Side-Chain Replacements in an Antibody Fv Against a HIT Domain-Containing Protein

The starting design is an antibody Fv whose heavy chain (HC) lays its third hypervariable loop, CDR-H3, along a strand of the target, a HIT domain-containing protein. CDR-H1 and CDR-H2 meet the neighbouring surface, while the light chain (LC) makes none of the main contacts. All structures and effects described here are computed predictions, not measurements, and real binding may differ.

Target sequence: MSEEPKELTLFEKIANHTIPSDMVYEDDLCCAFKDINPCAPVHIIVVPKVCDGLTQLRYMREDQEQLVGHLMRVVGIVAMQQHLEPGYRVVINDGPDAQQTVLHLHIHVIGGKKCGWPPV

Starting design: VH: EVQLVESGGGLVQPGRSLRLSCTASGFKFRLVYMDWVRQAPGKGLEWVAEIQSYLKSGHTEYAESVKGRFTISRDDSKSIVYLQMNSLRTEDTALYYCTRLRVIIIFKIRISWFLVWGKGTTVTVSS VL: DIQMTQSPSSVSASVGDRVTITCRASQSISDLLNWYQQKPGKAPKLLIYKASTLQSGVPSRFSGSGSGTDFTLTISSLQPEDFASYFCQQSYALPFTFGGGTKVEME

A model of the two together, with the target as the first chain:
């Protein structure tokens, strides 16, 4: 079945530097940038550079497991660079009840303050 | 399995041209930086050229000793990186390695290393 | 260009010896220095990146240290497969530059 052309997601445009961002991490697989509307002193978004059908965690294929593992490793790297040794929260929103609006997997890294409990 | 296979080396006279090819497999080629590094017989290593990923618009950089004479390019559809070498000189005689450069940029600091090396292709420039 | 001065140029050692190789940069390069091993007739192989981070699959007898201008590669107990040449490489600025190499050979 042939693939149809698709418009790049917002995060793919950020990853290819078409849209400016405050990018704090980049490698050949992923990037991380500061959220423009932060909910905490540190609020960073980690995304794969290419969506490749990974719009939500529920659609992860077996051949994408190493990619997602790498994204989690990068979360840890970025958190430590931001001095989040006291702790931080990692959030992935999947679907409308989680208020996901961009259909491109993204991981929130939230810290620099005591986070609320319960986690919602 | 990640592999880099160079080809196109040979014996040429000064002033002539050669085109080296490097075929890559086992990774998402379009997303990575590729470099050429050379090693003259019995000598150390010298970085030659770099081409960045398609996400960086294929930006290129060259060593001063080859600038204006060598051109690095890539064909992402075929997973091939090329080195077009014009106006060859005897000092260009070397084993040419194709390399995959791992690049991490964290808080605007670039961290990089030559992660994967091919076995090289020999270029001899002699009268 | 950042010059990388590597010493010694060669060392004769026996299995079990501790071997220390040094690398000096002509200006500060922070910790942006890599170490490679090269056996005769083979391509270089990454050992250490960012001064002290061991590449996956590299034995723990290899270690790196340093920052700024002075760096050290240490082999804590030399093994038969460690007889090879070793190169440092700065990744601070283009052009990337390499040290002249250190040949570790059997006494």
């Amino acid at each position: 079945m042939s693939e149809e052309p698709k418009e790049l997601t917002l995060f793919e445009k950020i990853a290819n530097h078409t849209i400016p961002s405050d990018m704090v991490y980049e490698d050949d697989l992923c990037c991380a940038f500061k959220d423009i509307n932060p909910c905490a002193p540190v609020h960073i978004i980690v995304v794969p550079k290419v969506c490749d059908g990974l719009t939500q965690l529920r659609y992860m294929r077996e051949d994408q497991e190493q990619l997602v593992g790498h994204l989690m490793r990068v979360v840890g790297i970025v958190a430590m660079q931001q001095h989040l040794e006291p702790g931080y929260r990692v959030v992935i929103n999947d679907g409308p009840d989680a208020q996901q609006t961009v259909l491109h997997l993204h991981i929130h890294v939230i810290g620099g303050k005591k986070c609320g409990w319960p986690p919602v | 399995e990640v592999q880099l296979v160079e080809s196109g080396g040979g014996l040429v006279q000064p002033g002539r041209s050669l085109r080296l090819s490097c075929t890559a497999s086992g990774f998402k080629f379009r997303l990575v930086y590729m470099d050429w590094v050379r090693q003259a017989p019995g000598k150390g290593l010298e970085w030659v050229a770099e081409i960045q990923s398609y996400l960086k618009s294929g930006h290129t950089e060259y060593a001063e000793s080859v600038k204006g004479r060598f051109t690095i390019s890539r064909d992402d559809s075929k997973s091939i990186v090329y080195l077009q070498m014009n106006s060859l000189r005897t000092e260009d005689t070397a084993l040419y390695y194709c390399t995959r450069l791992r690049v991490i940029i964290i808080f605007k600091i670039r961290i990089s290393w030559f992660l994967v090396w091919g076995k090289g292709t020999t270029v001899t420039v002699s009268s | 260009d950042i010059q990388m001065t590597q010493s010694p140029s060669s060392v004769s050692a026996s299995v079990g010896d501790r071997v220390t190789i040094t690398c000096r940069a002509s200006q500060s390069i922070s910790d942006l220095l890599n170490w490679y091993q090269q056996k005769p007739g083979k391509a270089p192989k990454l050992l250490i990146y960012k001064a002290s981070t061991l590449q996956s699959g590299v034995p723990s007898r290899f270690s790196g240290s340093g920052s700024g201008t002075d760096f050290t590669l240490t082999i804590s107990s030399l093994q038969p497969e460690d007889f090879a040449s070793y190169f440092c490489q700065q990744s601070y600025a283009l052009p990337f530059t390499f040290g002249g190499g250190t040949k570790v050979e059997m006494e």

Residues are numbered sequentially along each chain. HC Ile105 and Phe107 form backbone hydrogen bonds with target Glu26 and Val24, respectively, and HC Ile104 and Ile106 rest against target Tyr25. Salt bridges join HC Arg100 and Arg102 to target Asp28, HC Lys56 to target Glu26, and HC Lys28 to target Asp52. Each variant is made from, and compared with, the best design so far, called the parent.

1. The first variant carries HC Ile106→Asn; relative to the parent, predicted binding deteriorates. This CDR-H3 isoleucine lies against both Tyr25 on the target strand and Gln81 on a target helix. The variant cannot be placed on the target with confidence, so its contacts are unknown, but a polar amide is probably a poor substitute for hydrocarbon beside an aromatic ring. HC Ile106 stays.

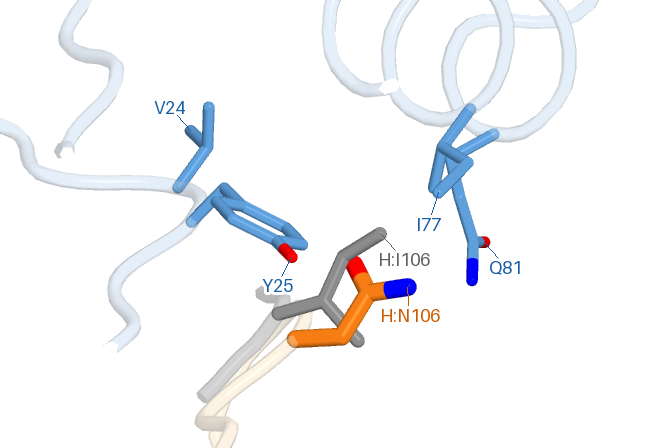
HC Ile106→Asn, with the old side chain in gray, the new one in orange, and target Val24, Tyr25, Ile77 and Gln81 in blue. These views use one predicted model apiece and draw its polar contacts as dashes; the text counts only contacts that most of the models share.

2. Incorporating HC Arg100→Lys and Ile104→Thr is expected to reduce affinity. In the parent, the arginine pairs with target Asp28 and the isoleucine leans on target Tyr25. Lysine keeps the charge but lacks the forked guanidinium group that suits a carboxylate, and threonine offers less nonpolar surface. No reliable complex emerges, and either replacement could be responsible. Neither is kept.

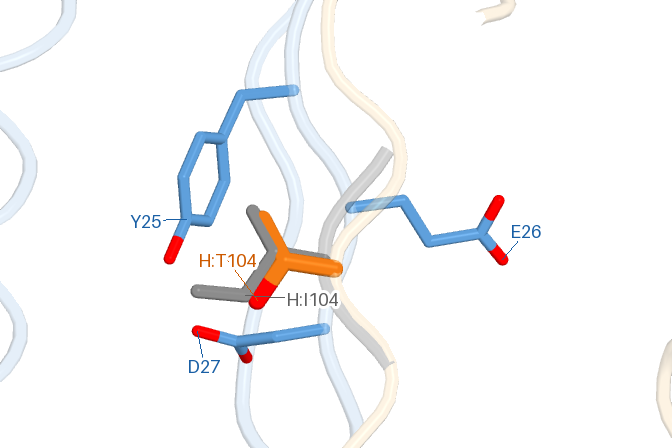
HC Ile104→Thr beside target Tyr25, Glu26 and Asp27.

3. As a result of HC Arg30→Tyr and Phe107→Asn, computed affinity increases. In CDR-H1, tyrosine settles against target Val50, which arginine only grazes. In CDR-H3, asparagine gives up the phenyl ring's packing with target Val24, Gln81 and Gln82, but keeps the backbone bond to Val24 and adds a hydrogen bond to Gln81. The gain may come from covering a nonpolar side chain, from pairing with a polar one, or from both. This variant becomes the parent.

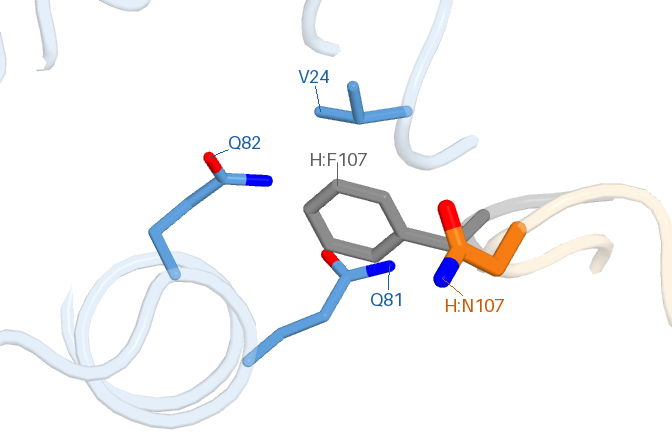
HC Phe107→Asn with target Val24, Gln81 and Gln82.

4. With HC Leu31→Tyr, modelled binding deteriorates relative to the parent. The CDR-H1 leucine sits against target Lys49 and Val50. Tyrosine still meets Val50 but trades Lys49 for target Asp28 and Leu29. These contacts do not by themselves explain the loss, although a bulky ring may disturb the charge pairing around target Asp28. The leucine is retained.

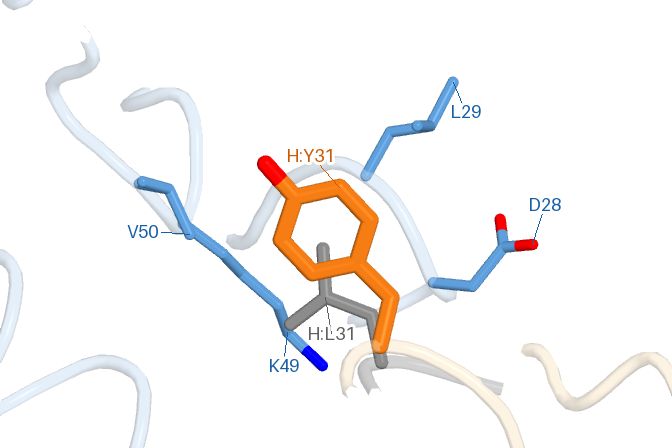
HC Leu31→Tyr among target Asp28, Leu29, Lys49 and Val50.

5. Incorporating HC Arg102→Asn is predicted to reduce affinity sharply. The parent's arginine both lies against target Asp28 and forms a salt bridge with it. Asparagine is shorter and neutral, and the variant has no dependable position on the target. Because this replacement is made alone, it shows that the position matters to the prediction, most likely through arginine's reach and positive charge. The parent stands.

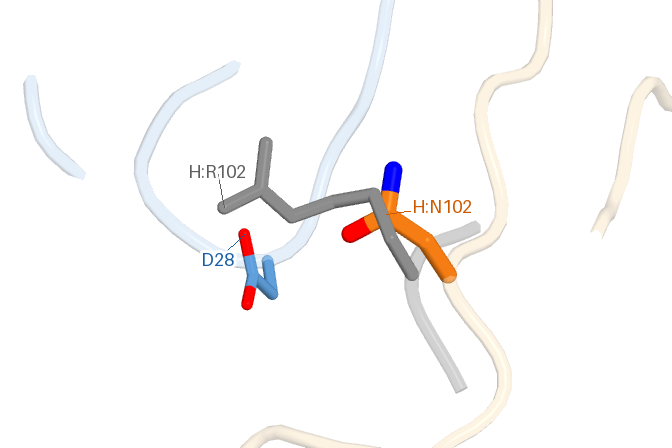
HC Arg102→Asn next to target Asp28.

6. After HC Lys56→Ser and Ile104→Val, predicted affinity holds about level. In this parent the lysine only brushes target His17 and Glu26, and serine is similarly marginal near target Glu26 and Lys49. Valine preserves the contact with target Tyr25 and also meets target Asp27. A smaller branched hydrocarbon therefore seems acceptable at HC 104, though the two effects could offset each other. The parent is unchanged.

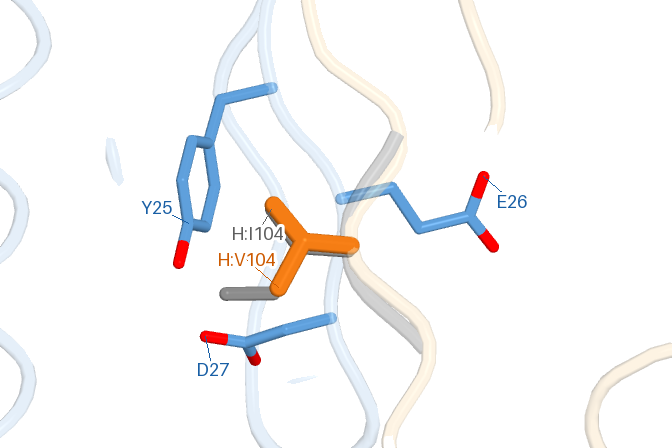
HC Ile104→Val beside target Tyr25, Glu26 and Asp27.

7. The next variant combines HC Leu31→Glu and Arg100→Asn; against the parent, computed binding deteriorates severely. The original side chains supply packing with target Lys49 and Val50 and a salt bridge to target Asp28, respectively. The new arrangement is uncertain, but adding a negative charge while removing a positive one plausibly works against an acidic stretch of the target. Both replacements are dropped.

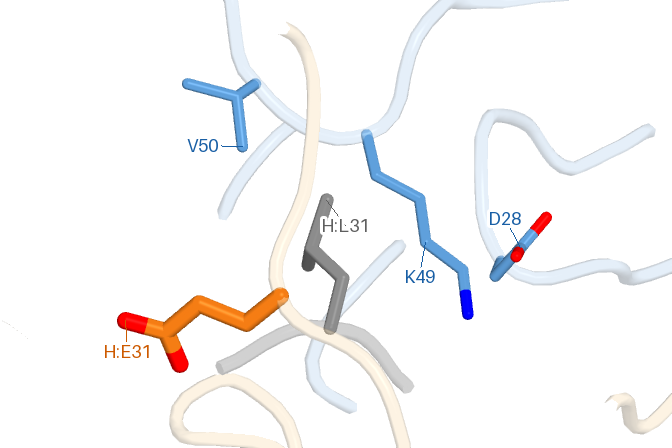
HC Leu31→Glu near target Asp28, Lys49 and Val50.

8. Incorporating HC Ile104→Thr and Ile105→Gln is expected to reduce affinity greatly. In the parent, the first isoleucine contacts target Tyr25 and the second bonds through its backbone to target Glu26. Two polar side chains may weaken both the packing and the strand pairing, though the modelled complex is too uncertain to show this. HC Thr104 has now appeared in two unfavourable pairs without being tested alone. Both isoleucines remain.

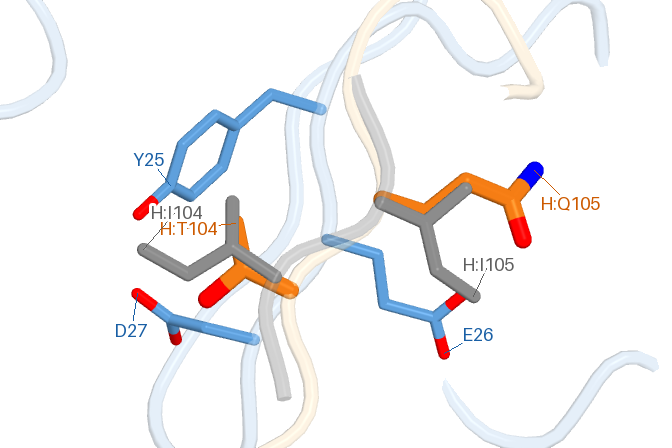
HC Ile104→Thr and Ile105→Gln along target Tyr25, Glu26 and Asp27.

9. As a result of HC Leu55→Thr, predicted affinity increases. The CDR-H2 leucine rests on target Asn16 and Lys49, both polar residues. Threonine keeps the contact with Asn16 and forms a hydrogen bond to Lys49. This patch appears to suit a side chain with some polar character better than plain hydrocarbon. HC Thr55 is carried forward.

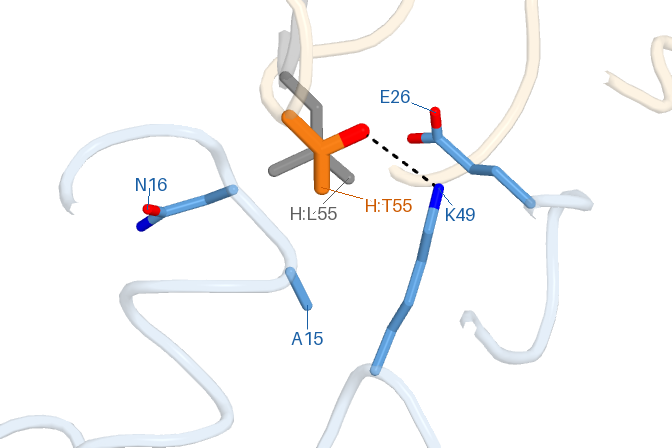
HC Leu55→Thr with target Ala15, Asn16, Glu26 and Lys49.

10. With HC Ile105→Asn, modelled binding deteriorates relative to the new parent. The backbone hydrogen bond to target Glu26 is present before and after, so the contacts offer no explanation. One possibility is conformational: isoleucine, branched at its β-carbon, favours the extended backbone needed for strand pairing, whereas asparagine is more at home in turns. The replacement is set aside.

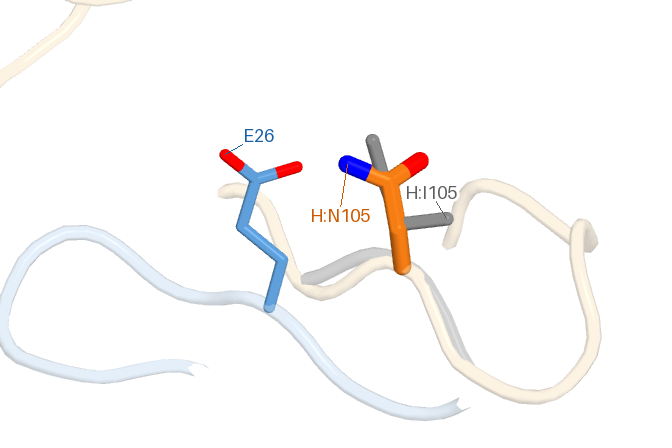
HC Ile105→Asn opposite target Glu26.

11. Incorporating HC Arg102→Ala and Ile104→His is predicted to cut affinity steeply. Alanine cannot reproduce the arginine's salt bridge to target Asp28, and histidine puts a polar ring where isoleucine meets target Tyr25. No trustworthy placement is found. In light of variant 5, losing the arginine may be enough to account for the result, leaving histidine's share unknown. The parent is kept.

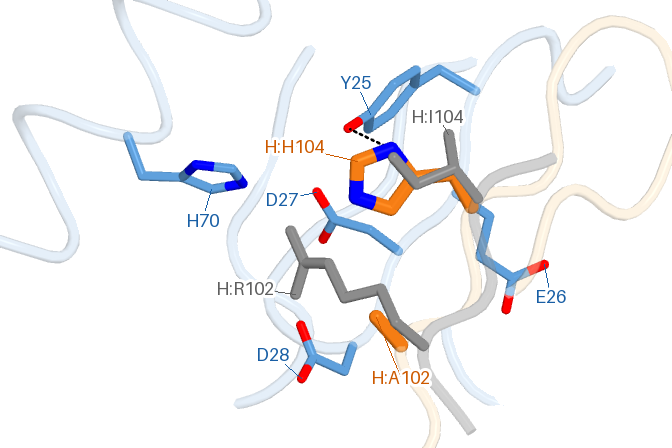
HC Arg102→Ala and Ile104→His with target Tyr25, Glu26, Asp27, Asp28 and His70.

12. As a result of HC Ile105→Met, computed affinity decreases. Methionine keeps the backbone bond to target Glu26 and adds packing against that residue, but the hydrogen bond from HC Thr55 to target Lys49 disappears. A local gain can thus accompany a loss in another loop. Methionine, like asparagine, also lacks β-branching, which suggests that hydrophobicity alone is insufficient here. HC Ile105 stays.

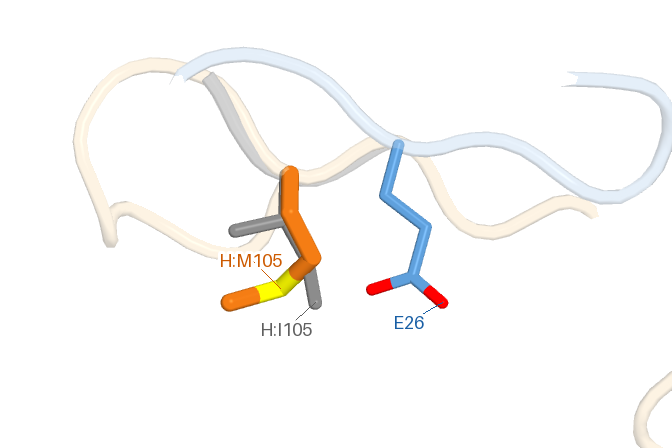
HC Ile105→Met opposite target Glu26.

13. This variant pairs HC Leu31→Ile with Asn107→Ser; relative to the parent, predicted binding deteriorates markedly. The parent's leucine touches target Val50, while its asparagine lies against target Gln81 and bonds through the backbone to target Val24. Serine may be too short to reach the helix, or isoleucine may fit poorly in CDR-H1. Without a credible complex, the cause remains open, and neither replacement is retained.

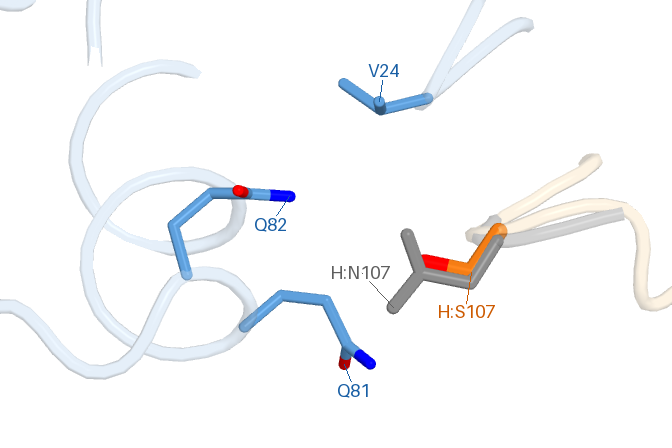
HC Asn107→Ser with target Val24, Gln81 and Gln82.

14. Incorporating HC Lys56→Arg is expected to boost affinity. In the current parent, lysine forms a salt bridge with target Glu26. Arginine preserves that bridge and also lies against target His17 and hydrogen-bonds to it. Its broad, flat guanidinium group has several hydrogen-bond donors, which probably lets one side chain serve both partners. This variant becomes the parent.

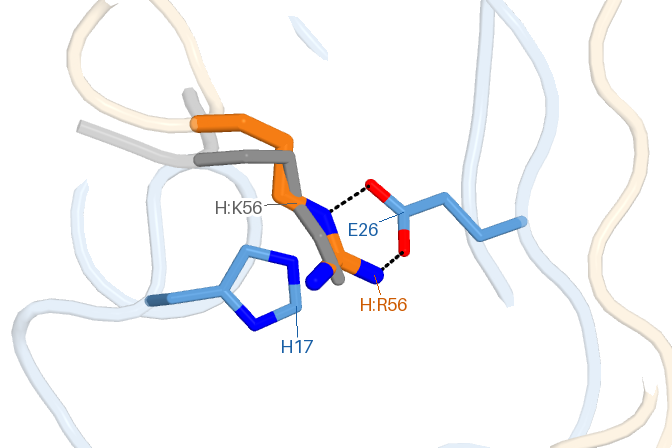
HC Lys56→Arg with target His17 and Glu26.

15. As a result of HC Tyr30→Arg and Thr55→His, modelled affinity increases. The restored arginine makes only glancing contact with target Val50, against which tyrosine packs. Histidine gives up threonine's hydrogen bond to target Lys49, yet still lies against that residue and target Asn16, and extends to target Ala15. Its wider coverage is a plausible source of the gain, but the two effects are not separated. Both replacements are carried forward.

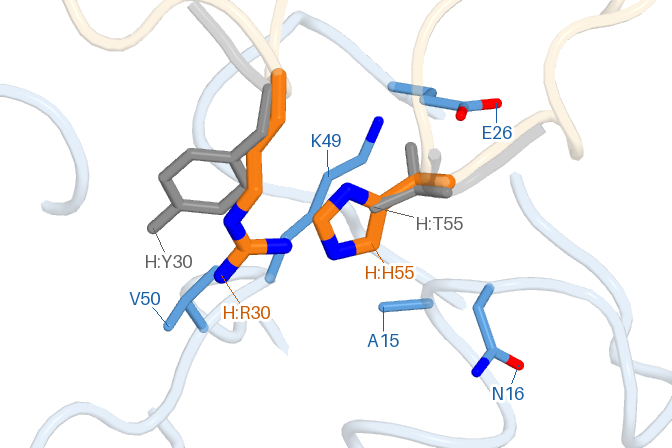
HC Tyr30→Arg and Thr55→His with target Ala15, Asn16, Glu26, Lys49 and Val50.

16. With HC Val103→Met, predicted binding falls far below that of the parent. Both side chains merely skim target Glu26, Asp27 and Asp28, so direct contacts do not account for so large a loss. The compact, β-branched valine may help shape CDR-H3 as it approaches the target strand. The valine is retained.

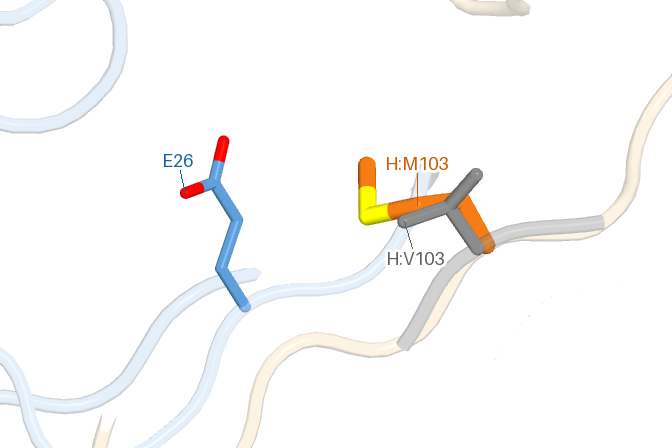
HC Val103→Met near target Glu26.

The best design overall is variant 15, with a confidently modelled interface and far better predicted binding than the start. It differs from the start by HC Leu55→His, Lys56→Arg and Phe107→Asn, and its LC is unchanged.

Final design: VH: EVQLVESGGGLVQPGRSLRLSCTASGFKFRLVYMDWVRQAPGKGLEWVAEIQSYHRSGHTEYAESVKGRFTISRDDSKSIVYLQMNSLRTEDTALYYCTRLRVIIINKIRISWFLVWGKGTTVTVSS VL: DIQMTQSPSSVSASVGDRVTITCRASQSISDLLNWYQQKPGKAPKLLIYKASTLQSGVPSRFSGSGSGTDFTLTISSLQPEDFASYFCQQSYALPFTFGGGTKVEME

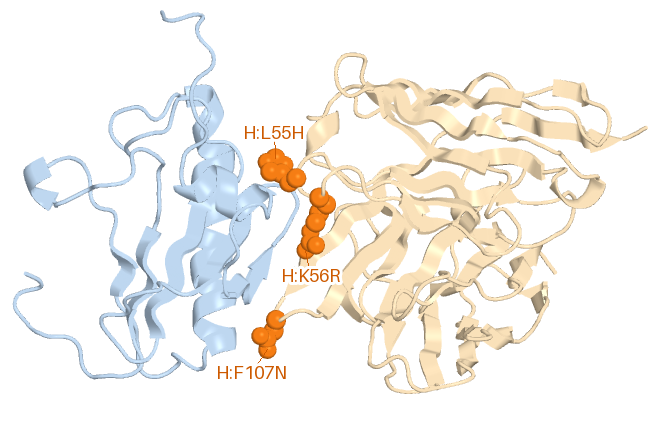
The final complex, with the target in pale blue, the binder in pale orange, and the side chains that differ from the start as orange spheres.

Against this target, the predictions favour a CDR-H3 that pairs with the strand from Val24 to Glu26 through the backbones of HC 105 and 107. They favour β-branched, nonpolar side chains from HC 103 to 106, with 104 and 106 against target Tyr25. Asparagine at HC 107 suits the model beside target Gln81, although its benefit is never isolated.

Around this core, the predictions favour arginine facing the target's acidic residues: at HC 56 for Glu26 and the nearby His17, and at HC 100 for Asp28. HC Arg102 is also worth keeping, since both variants that remove it fare far worse, even though its bridge to target Asp28 is not among the final design's main contacts. HC 55 does best with a polar side chain able to lie against target Asn16 and Lys49, and no variant that replaces HC Leu31 improves on its parent. The changes to avoid, on these predictions, are loss of positive charge near target Asp28, polar replacements along the isoleucine run, tyrosine at HC 31, and methionine at HC 103 or 105.